# Fitting an antibody Fv to an AsnC/Lrp ligand-binding domain

This site poses a problem of polar chemistry. Acidic side chains and exposed backbone lie among small hydrophobic patches, and a binder that strips water from them must supply new hydrogen-bond partners. The target was an AsnC/Lrp transcription regulator's ligand-binding domain, and the binder was an antibody Fv.

Target sequence: MITAFVLIKTDASRIPETAEEISAIEGISEVYSVTGEWDLIAVARVAQHEDLADVIADKLSKVPAVVHTTTHIAFRAYSQHDLDAAFALGFEE

Starting Fv: VH: EVQLVQSGAEVKKPGSSVKVSCKASGGIFRNFIISWVRQAPGQGLEWMGVINNYYGTTNYAQKFQGRVTITADESTSTAYMELSSLRSEDTAVYYCARQDPLNYSLSSWGQGTLVTVSS VL: NFMLTQPHSVSESPGKTVTISCTRSSGKIGLSAVQWYQQRPGSAPTTVIYEYDERPSGVPDRFSGSIDSSSNSASLTISGLKTEDEADYYCQSVYNANKELVFGGGTKLTVL

Here is the predicted structure of the unmutated complex.
Amino acid sequence: MITAFVLIKTDASRIPETAEEISAIEGISEVYSVTGEWDLIAVARVAQHEDLADVIADKLSKVPAVVHTTTHIAFRAYSQHDLDAAFALGFEE
Amino acid sequence: EVQLVQSGAEVKKPGSSVKVSCKASGGIFRNFIISWVRQAPGQGLEWMGVINNYYGTTNYAQKFQGRVTITADESTSTAYMELSSLRSEDTAVYYCARQDPLNYSLSSWGQGTLVTVSS
Amino acid sequence: NFMLTQPHSVSESPGKTVTISCTRSSGKIGLSAVQWYQQRPGSAPTTVIYEYDERPSGVPDRFSGSIDSSSNSASLTISGLKTEDEADYYCQSVYNANKELVFGGGTKLTVL
Repeated sequence: MITAFVLIKTDASRIPETAEEISAIEGISEVYSVTGEWDLIAVARVAQHEDLADVIADKLSKVPAVVHTTTHIAFRAYSQHDLDAAFALGFEE
Repeated sequence: EVQLVQSGAEVKKPGSSVKVSCKASGGIFRNFIISWVRQAPGQGLEWMGVINNYYGTTNYAQKFQGRVTITADESTSTAYMELSSLRSEDTAVYYCARQDPLNYSLSSWGQGTLVTVSS
Repeated sequence: NFMLTQPHSVSESPGKTVTISCTRSSGKIGLSAVQWYQQRPGSAPTTVIYEYDERPSGVPDRFSGSIDSSSNSASLTISGLKTEDEADYYCQSVYNANKELVFGGGTKLTVL
């Protein structure tokens, strides 16, 4: 599983609408409206690196209000997510 | 450890409503995302809807839109699913489950609540 | 909105290996995480695989998950099959456009 953070500059007048549109793209798990020089951060989660091209180049970059993007592919996740999933299982050993 | 304990079995008449409870423990309830899934006798799993406790937002499967209402009560750490206009086809085991916010897996499941709809 | 198609049933002998498929009808299998659940009779489901191939703590390493982009499918593989593995198995993913969870139809595994 591959995680990428896409930093997005949008038309300022359309930030909420653009966030909703991006959040519906398959492979986009989260979209945040943020402060600072960027307007949105999208989190992509896909099975393989080639799937990122389908998400980012083929879909996200073609959203009309999207002006610029910069993508950071994660090397490793350090998340409570893996720990919480481990505790939620009903397995007996 | 997160645990979900559901209310007991119910027998209902067609046209009535049922409200199933799902009491959570072992975590911060406000941070839970609770999905509801049903399983008719001898059938597969069917997703009904979800509540995000943090935002108080809900999302319902299209099939159940207009008949299902999912709520949560922070003070009792309890989620509820209410299904109205019951039919015999609604006879099923109803499960609550904790949903992962990132991958949409259902990590902790309640024990299930049998709802029988008969005249 | 897509469907996840599983074989209705599979069977295999103790000690052998079984593979259960989960084929996605439209869109690409790699764009939404796939989970696998085990359900024994009379019990709630439990997670055996999440995020395509991740094993929760306590799940034996004889359970593994994979995907195949060319067939647009995910697979659950159980090696060293034990009689206790006899259960129903469901794959699950999400339709991202409306955040609706999608389950496969389920597969009954018989260990003979």

Every structure and every change in binding described here was computed, not measured. Numbering is sequential along each chain; binder residues carry VH or VL, and residues without a prefix belong to the target.

In the starting model, VL made most of the contacts. In CDR-L1, VL G30 and VL L31 formed backbone-to-backbone hydrogen bonds with A47 and G27, flanked by salt bridges from VL R24 to E26 and VL K28 to D54. In CDR-L3, VL N96 and VL K99 bonded to the backbone around S23. The heavy chain contributed VH L102, resting against E30 and R45.

## 1. VL G30Q

For the candidate carrying VL G30Q, predicted association was favored over the starting Fv. Glutamine kept the backbone bond to A47 and laid a side chain against D51, which glycine could not do. As the Fv shifted, VL L31 reached V55, VH Y104 bonded to the S29 backbone and the VL K28 backbone bonded to E26. These gains apparently outweighed lost packing on D54 and a lost bond to Q48. This became the current lead.

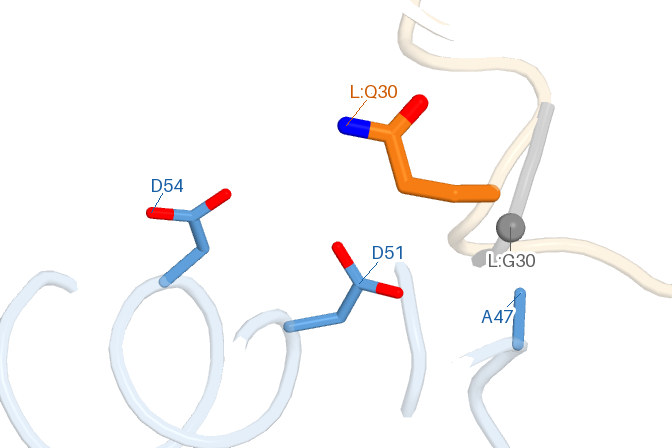
VL G30Q near A47, D51 and D54, with the old residue gray, the new side chain orange and target residues blue. Throughout, dashed lines are the polar contacts of just the one model drawn; a bond that most other predictions lack is treated as absent in the text.

## 2. VL E51F and VL N96L

After VL E51F and VL N96L, the Fv was predicted to hold the target far more loosely than the current lead did. VL E51, in CDR-L2, had touched M1 and paired with R45, while VL N96 had bonded to the backbone of S23, I25 and I28. No reliable pose emerged, but neither hydrophobic side chain could have reproduced those polar interactions.

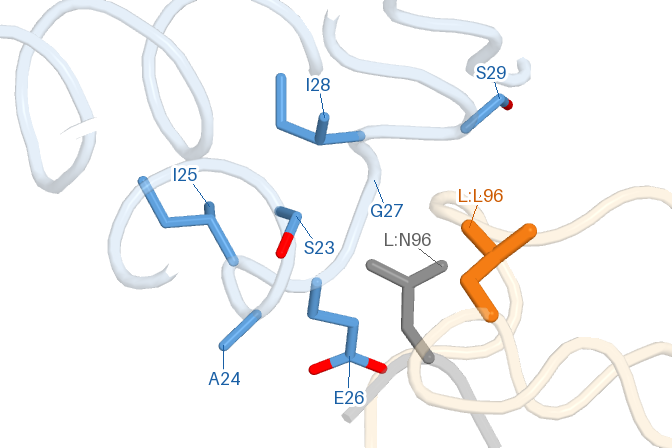
VL N96L beside the target stretch from S23 to S29.

## 3. VH R98Y and VL L31Q

With VH R98Y and VL L31Q, the modelled interaction suffered badly. VH R98, in CDR-H3, had no stable partner, whereas VL L31 had nestled against E26, V46 and V55. A polar amide would plausibly suit those valines poorly, although the candidate could not be placed confidently and neither replacement was tested alone.

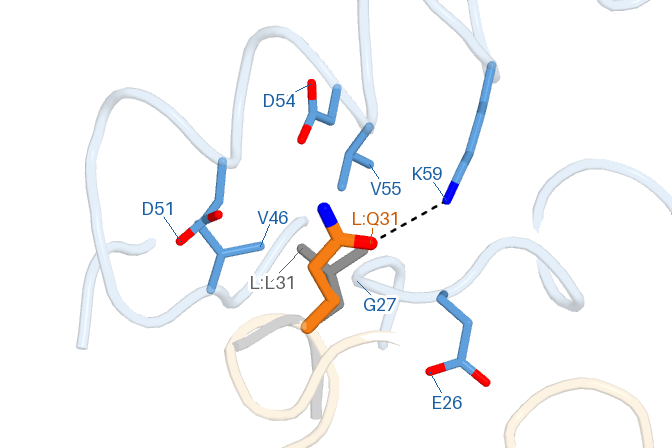
VL L31Q among target E26, G27, V46 and V55.

## 4. VH I33P and VH P101G

Carrying VH I33P and VH P101G, the Fv was expected to attach about as firmly as the current lead. VH position 33, in CDR-H1, made no lasting contact either way, and VH position 101, in CDR-H3, still only grazed E30. The pose moved, but the pair was not kept.

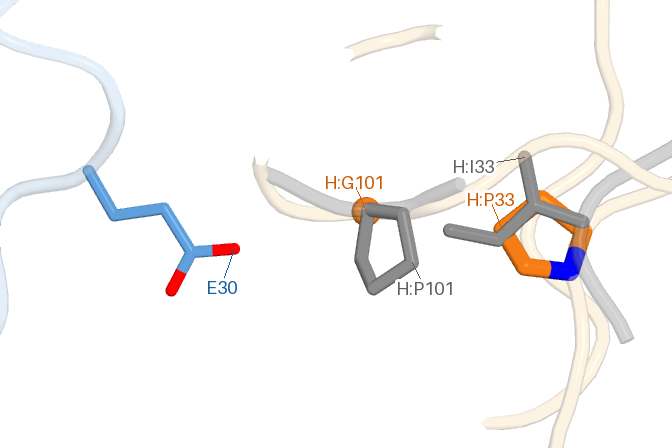
VH I33P and VH P101G, shown with target E30.

## 5. VL Q30K and VL L31V

VL Q30K with VL L31V was expected to lower affinity sharply. The lysine looked well placed, forming a salt bridge with D51 and a hydrogen bond to Q48, and both positions kept their backbone bonds. The shorter valine, however, no longer reached V46 or V55, and in the shifted pose VL K28 lost its bond to E26. Lost hydrophobic packing was a likely cause, though the lysine could not be cleared.

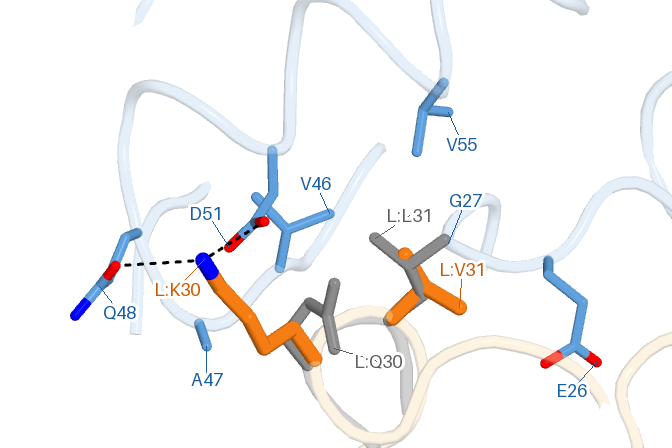
VL Q30K and VL L31V with target V46, A47, Q48, D51 and V55.

## 6. VL A97M

The candidate with VL A97M roughly matched the current lead in predicted binding. Despite a change of pose, methionine merely brushed A24, as alanine had, suggesting that this CDR-L3 position offered a longer side chain nothing to fill.

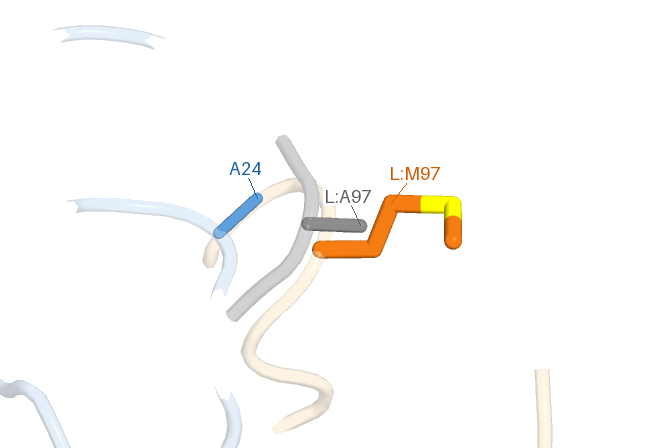
VL A97M next to target A24.

## 7. VL E51L and VL K99F

For the Fv carrying VL E51L and VL K99F, computed association was strongly disfavored relative to the current lead. The replacements removed the carboxylate paired with R45 and the lysine that had bonded to the backbone of S23 and I28. Without a trustworthy pose the cause remained uncertain, but polar partners had again been traded for hydrocarbon.

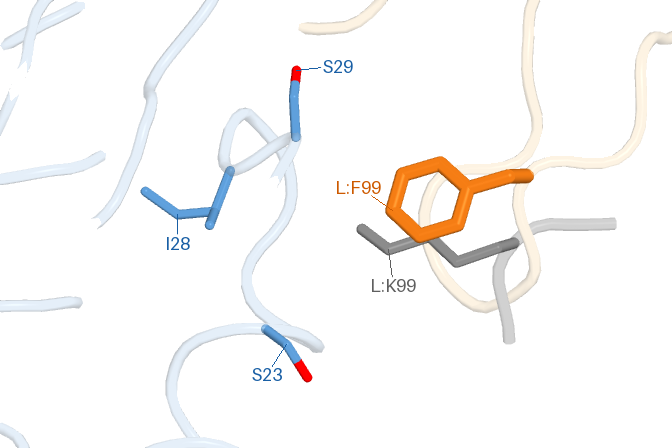
VL K99F with target S23, I28 and S29.

## 8. VH P101G

After VH P101G alone, the modelled grip was about as tight as the current lead's. Glycine skimmed E30 and A88, and a shift brought VH N31 and VH I33 to A85 and VH Y55 to L89. These extra contacts yielded no clear benefit, so proline stayed.

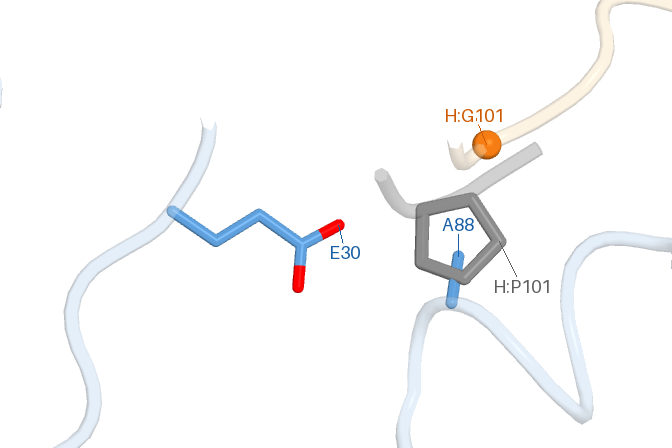
VH P101G with target E30 and A88.

## 9. VH S105W

The predicted interaction was essentially unaffected by VH S105W. This CDR-H3 serine had lightly touched L83. In the altered pose, tryptophan found no steady partner, so its large ring apparently went unused.

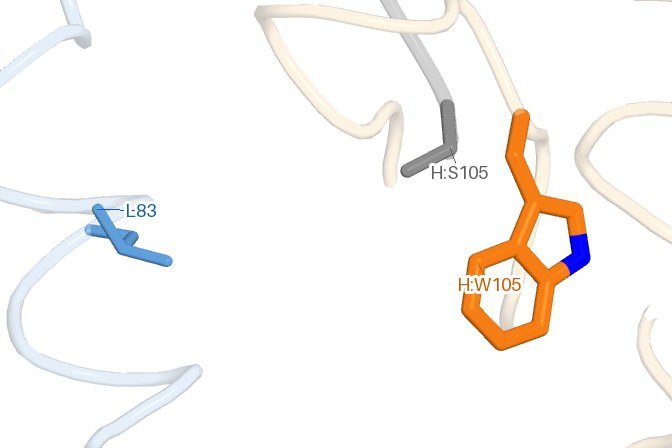
VH S105W with target L83.

## 10. VH Y55M

Carrying VH Y55M, the Fv was predicted to attach with much the same firmness. Neither side chain at this CDR-H2 position engaged the target consistently, which probably explained the tolerance.

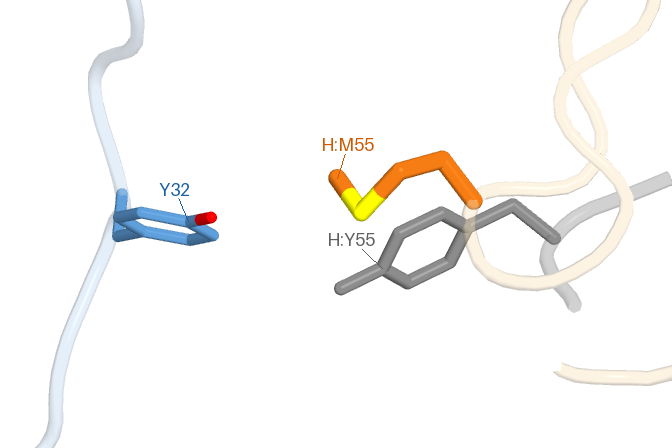
VH Y55M with target Y32.

## 11. VH D100Y and VH N103D

VH D100Y with VH N103D was expected to raise affinity. VH D100 had scarcely reached H81 and L83, whereas tyrosine, offering both a ring and a hydroxyl, lay against Q80 and H81 and hydrogen-bonded to D84. VH D103 gained a bond to H81 where asparagine had lacked a partner. With the pose adjusted, VH S105 also bonded to H81, and the VH L102 backbone to S29.

CDR-H3 thus seemed to have recruited the target's C-terminal segment, though the two contributions could not be separated. Both replacements joined VL G30Q in the current lead.

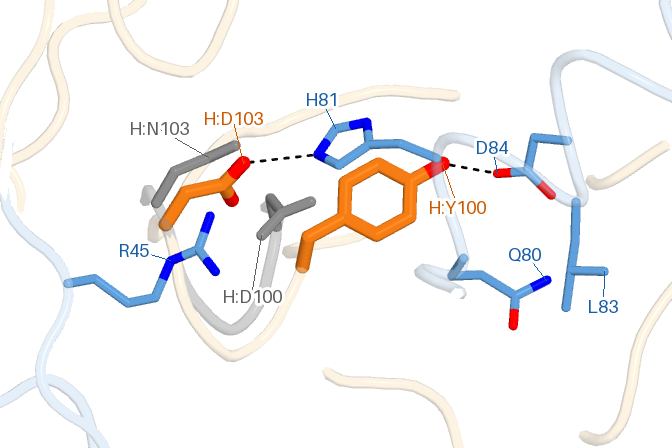
VH D100Y and VH N103D with target Q80, H81, L83 and D84.

## 12. VH R98E and VH P101A

The candidate with VH R98E and VH P101A about equalled the current lead in computed binding and was not kept. VH R98 had by now acquired packing on Q80 and a salt bridge with D84. Glutamate lost both, while alanine only grazed S29 and E30, so that bridge appeared dispensable.

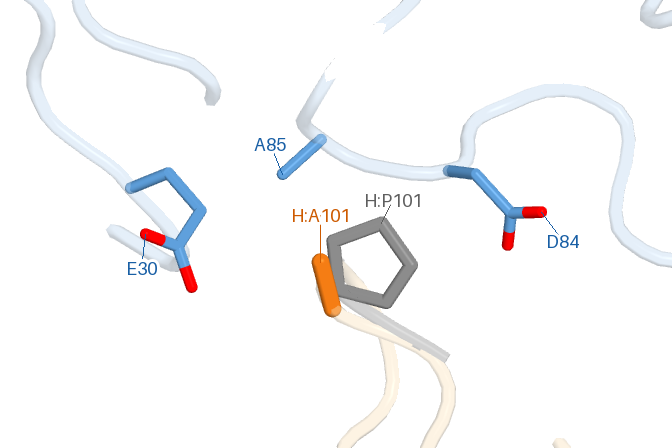
VH P101A with target E30, D84 and A85.

## 13. VH Y104N and VL Q30Y

For the Fv carrying VH Y104N and VL Q30Y, predicted association was heavily disfavored relative to the current lead. Asparagine may have been too short to preserve the bond from VH Y104 to the S29 backbone, or tyrosine too bulky where VL Q30 had met D51. There was no dependable pose to distinguish these explanations.

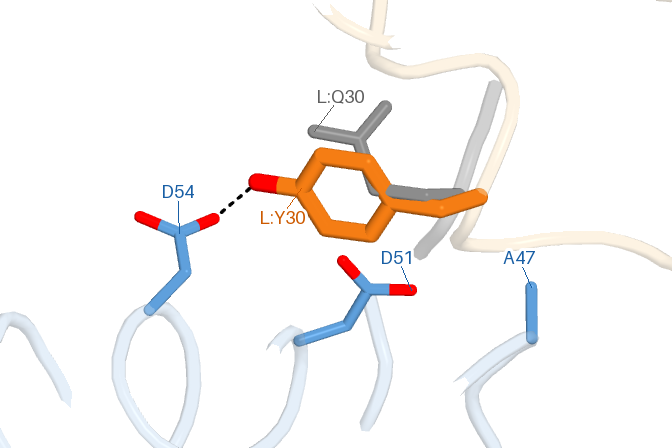
VL Q30Y near target A47, D51 and D54.

## 14. VH Y100F and VL N96G

After VH Y100F and VL N96G, the Fv was predicted to hold on more loosely than the current lead. Phenylalanine kept the packing on Q80 and H81 but, lacking the hydroxyl, lost the D84 bond. Glycine gave up the bonds to the S23, I25 and I28 backbone and hardly touched the target. Either loss could have contributed.

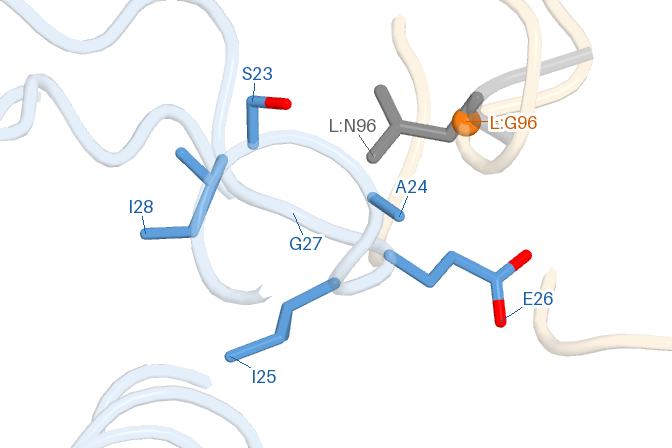
VL N96G beside the target stretch from S23 to I28.

## 15. VH P101R

VH P101R left the modelled interaction about unchanged. Where proline had brushed E30, arginine formed a salt bridge with it and a hydrogen bond to Y32, while VH L102 lost its backbone bond to S29. That loss, or the cost of desolvating the charges, may have cancelled the gain. The current lead stood.

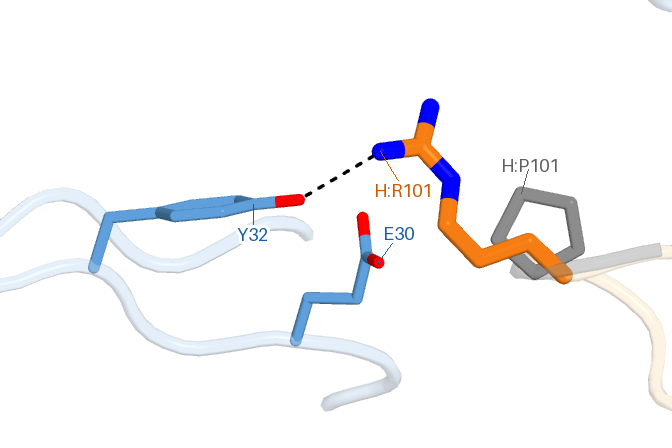
VH P101R with target E30 and Y32.

## 16. VH I28T and VH D103Y

Carrying VH I28T and VH D103Y, the Fv was expected to attach less firmly. VH T28, in CDR-H1, made only glancing contact with E92. VH Y103 exchanged the H81 bond for packing on Q80 and D84; the pose moved, VH Y100 lost its hold on both, and VH R98 lost its salt bridge. The two tyrosines may have competed for one surface.

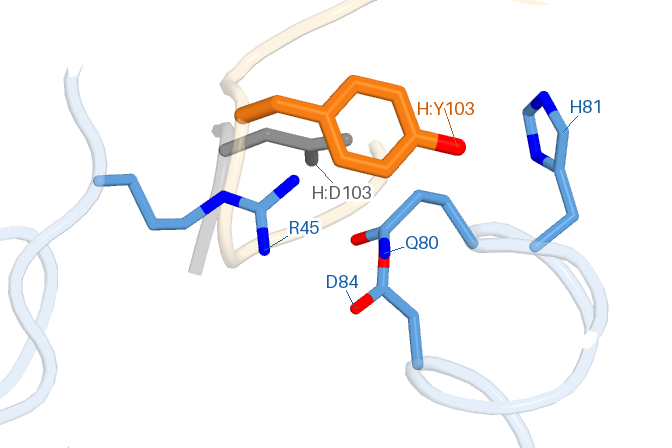
VH D103Y with target R45, Q80, H81 and D84.

## 17. VH P101R and VH S105P

VH P101R with VH S105P was expected to raise affinity. Arginine now lay against E30 and R45, despite the latter's like charge, and proline gave up the serine's bond to H81. In the new pose, VH Y100 traded Q80 for F87, VH D103 bonded to S29 and VL K99 settled against S23, while VH L102 lost contact with S29 and E30.

Since arginine alone had been neutral, proline presumably helped by reshaping CDR-H3, either independently or together with it. Both replacements were kept.

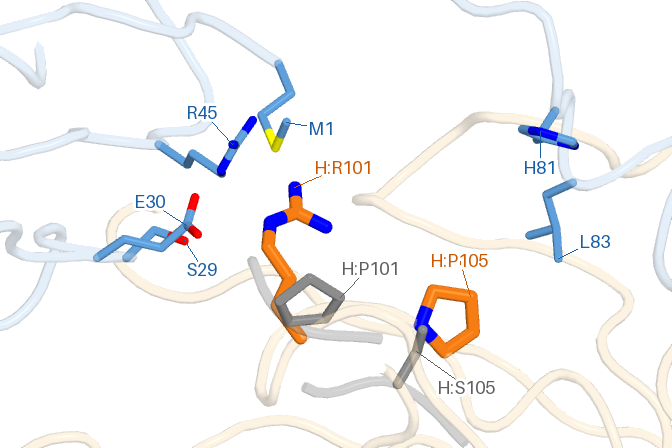
VH P101R and VH S105P with target S29, E30, R45 and H81.

## The final design and what the target wants

The best design was candidate 17, combining VL G30Q with VH D100Y, VH P101R, VH N103D and VH S105P. It was predicted to bind far better than the starting Fv, with a confidently modelled interface.

Final Fv: VH: EVQLVQSGAEVKKPGSSVKVSCKASGGIFRNFIISWVRQAPGQGLEWMGVINNYYGTTNYAQKFQGRVTITADESTSTAYMELSSLRSEDTAVYYCARQYRLDYPLSSWGQGTLVTVSS VL: NFMLTQPHSVSESPGKTVTISCTRSSGKIQLSAVQWYQQRPGSAPTTVIYEYDERPSGVPDRFSGSIDSSSNSASLTISGLKTEDEADYYCQSVYNANKELVFGGGTKLTVL

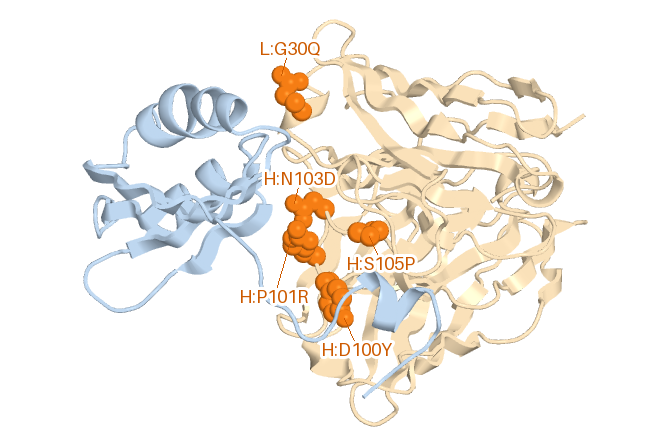
The final complex, with the target pale blue, the Fv pale orange and side chains that differ from the start as orange spheres.

On the light chain, the predictions favored matching the target's exposed backbone and charges: glutamine at VL 30 against D51, asparagine at VL 96 and lysine at VL 99 near S23, and glutamate retained at VL 51. Leucine at VL 31 supplied hydrophobic reach to V46 and V55. The salt bridges from VL R24 and VL K28 persisted but were never tested.

In CDR-H3, they favored a combination: tyrosine at VH 100 against F87, a small hydrogen-bond acceptor at VH 103 near S29, and arginine at VH 101 accompanied by proline at VH 105.

They disfavored candidates that made the polar VL contacts hydrophobic, made VL L31 shorter or polar, trimmed VL N96 or VH Y104, or put tyrosine at VL 30 or VH 103, although each warning came from paired replacements. Extra bulk at the rim brought no predicted gain, and a new salt bridge did not guarantee one.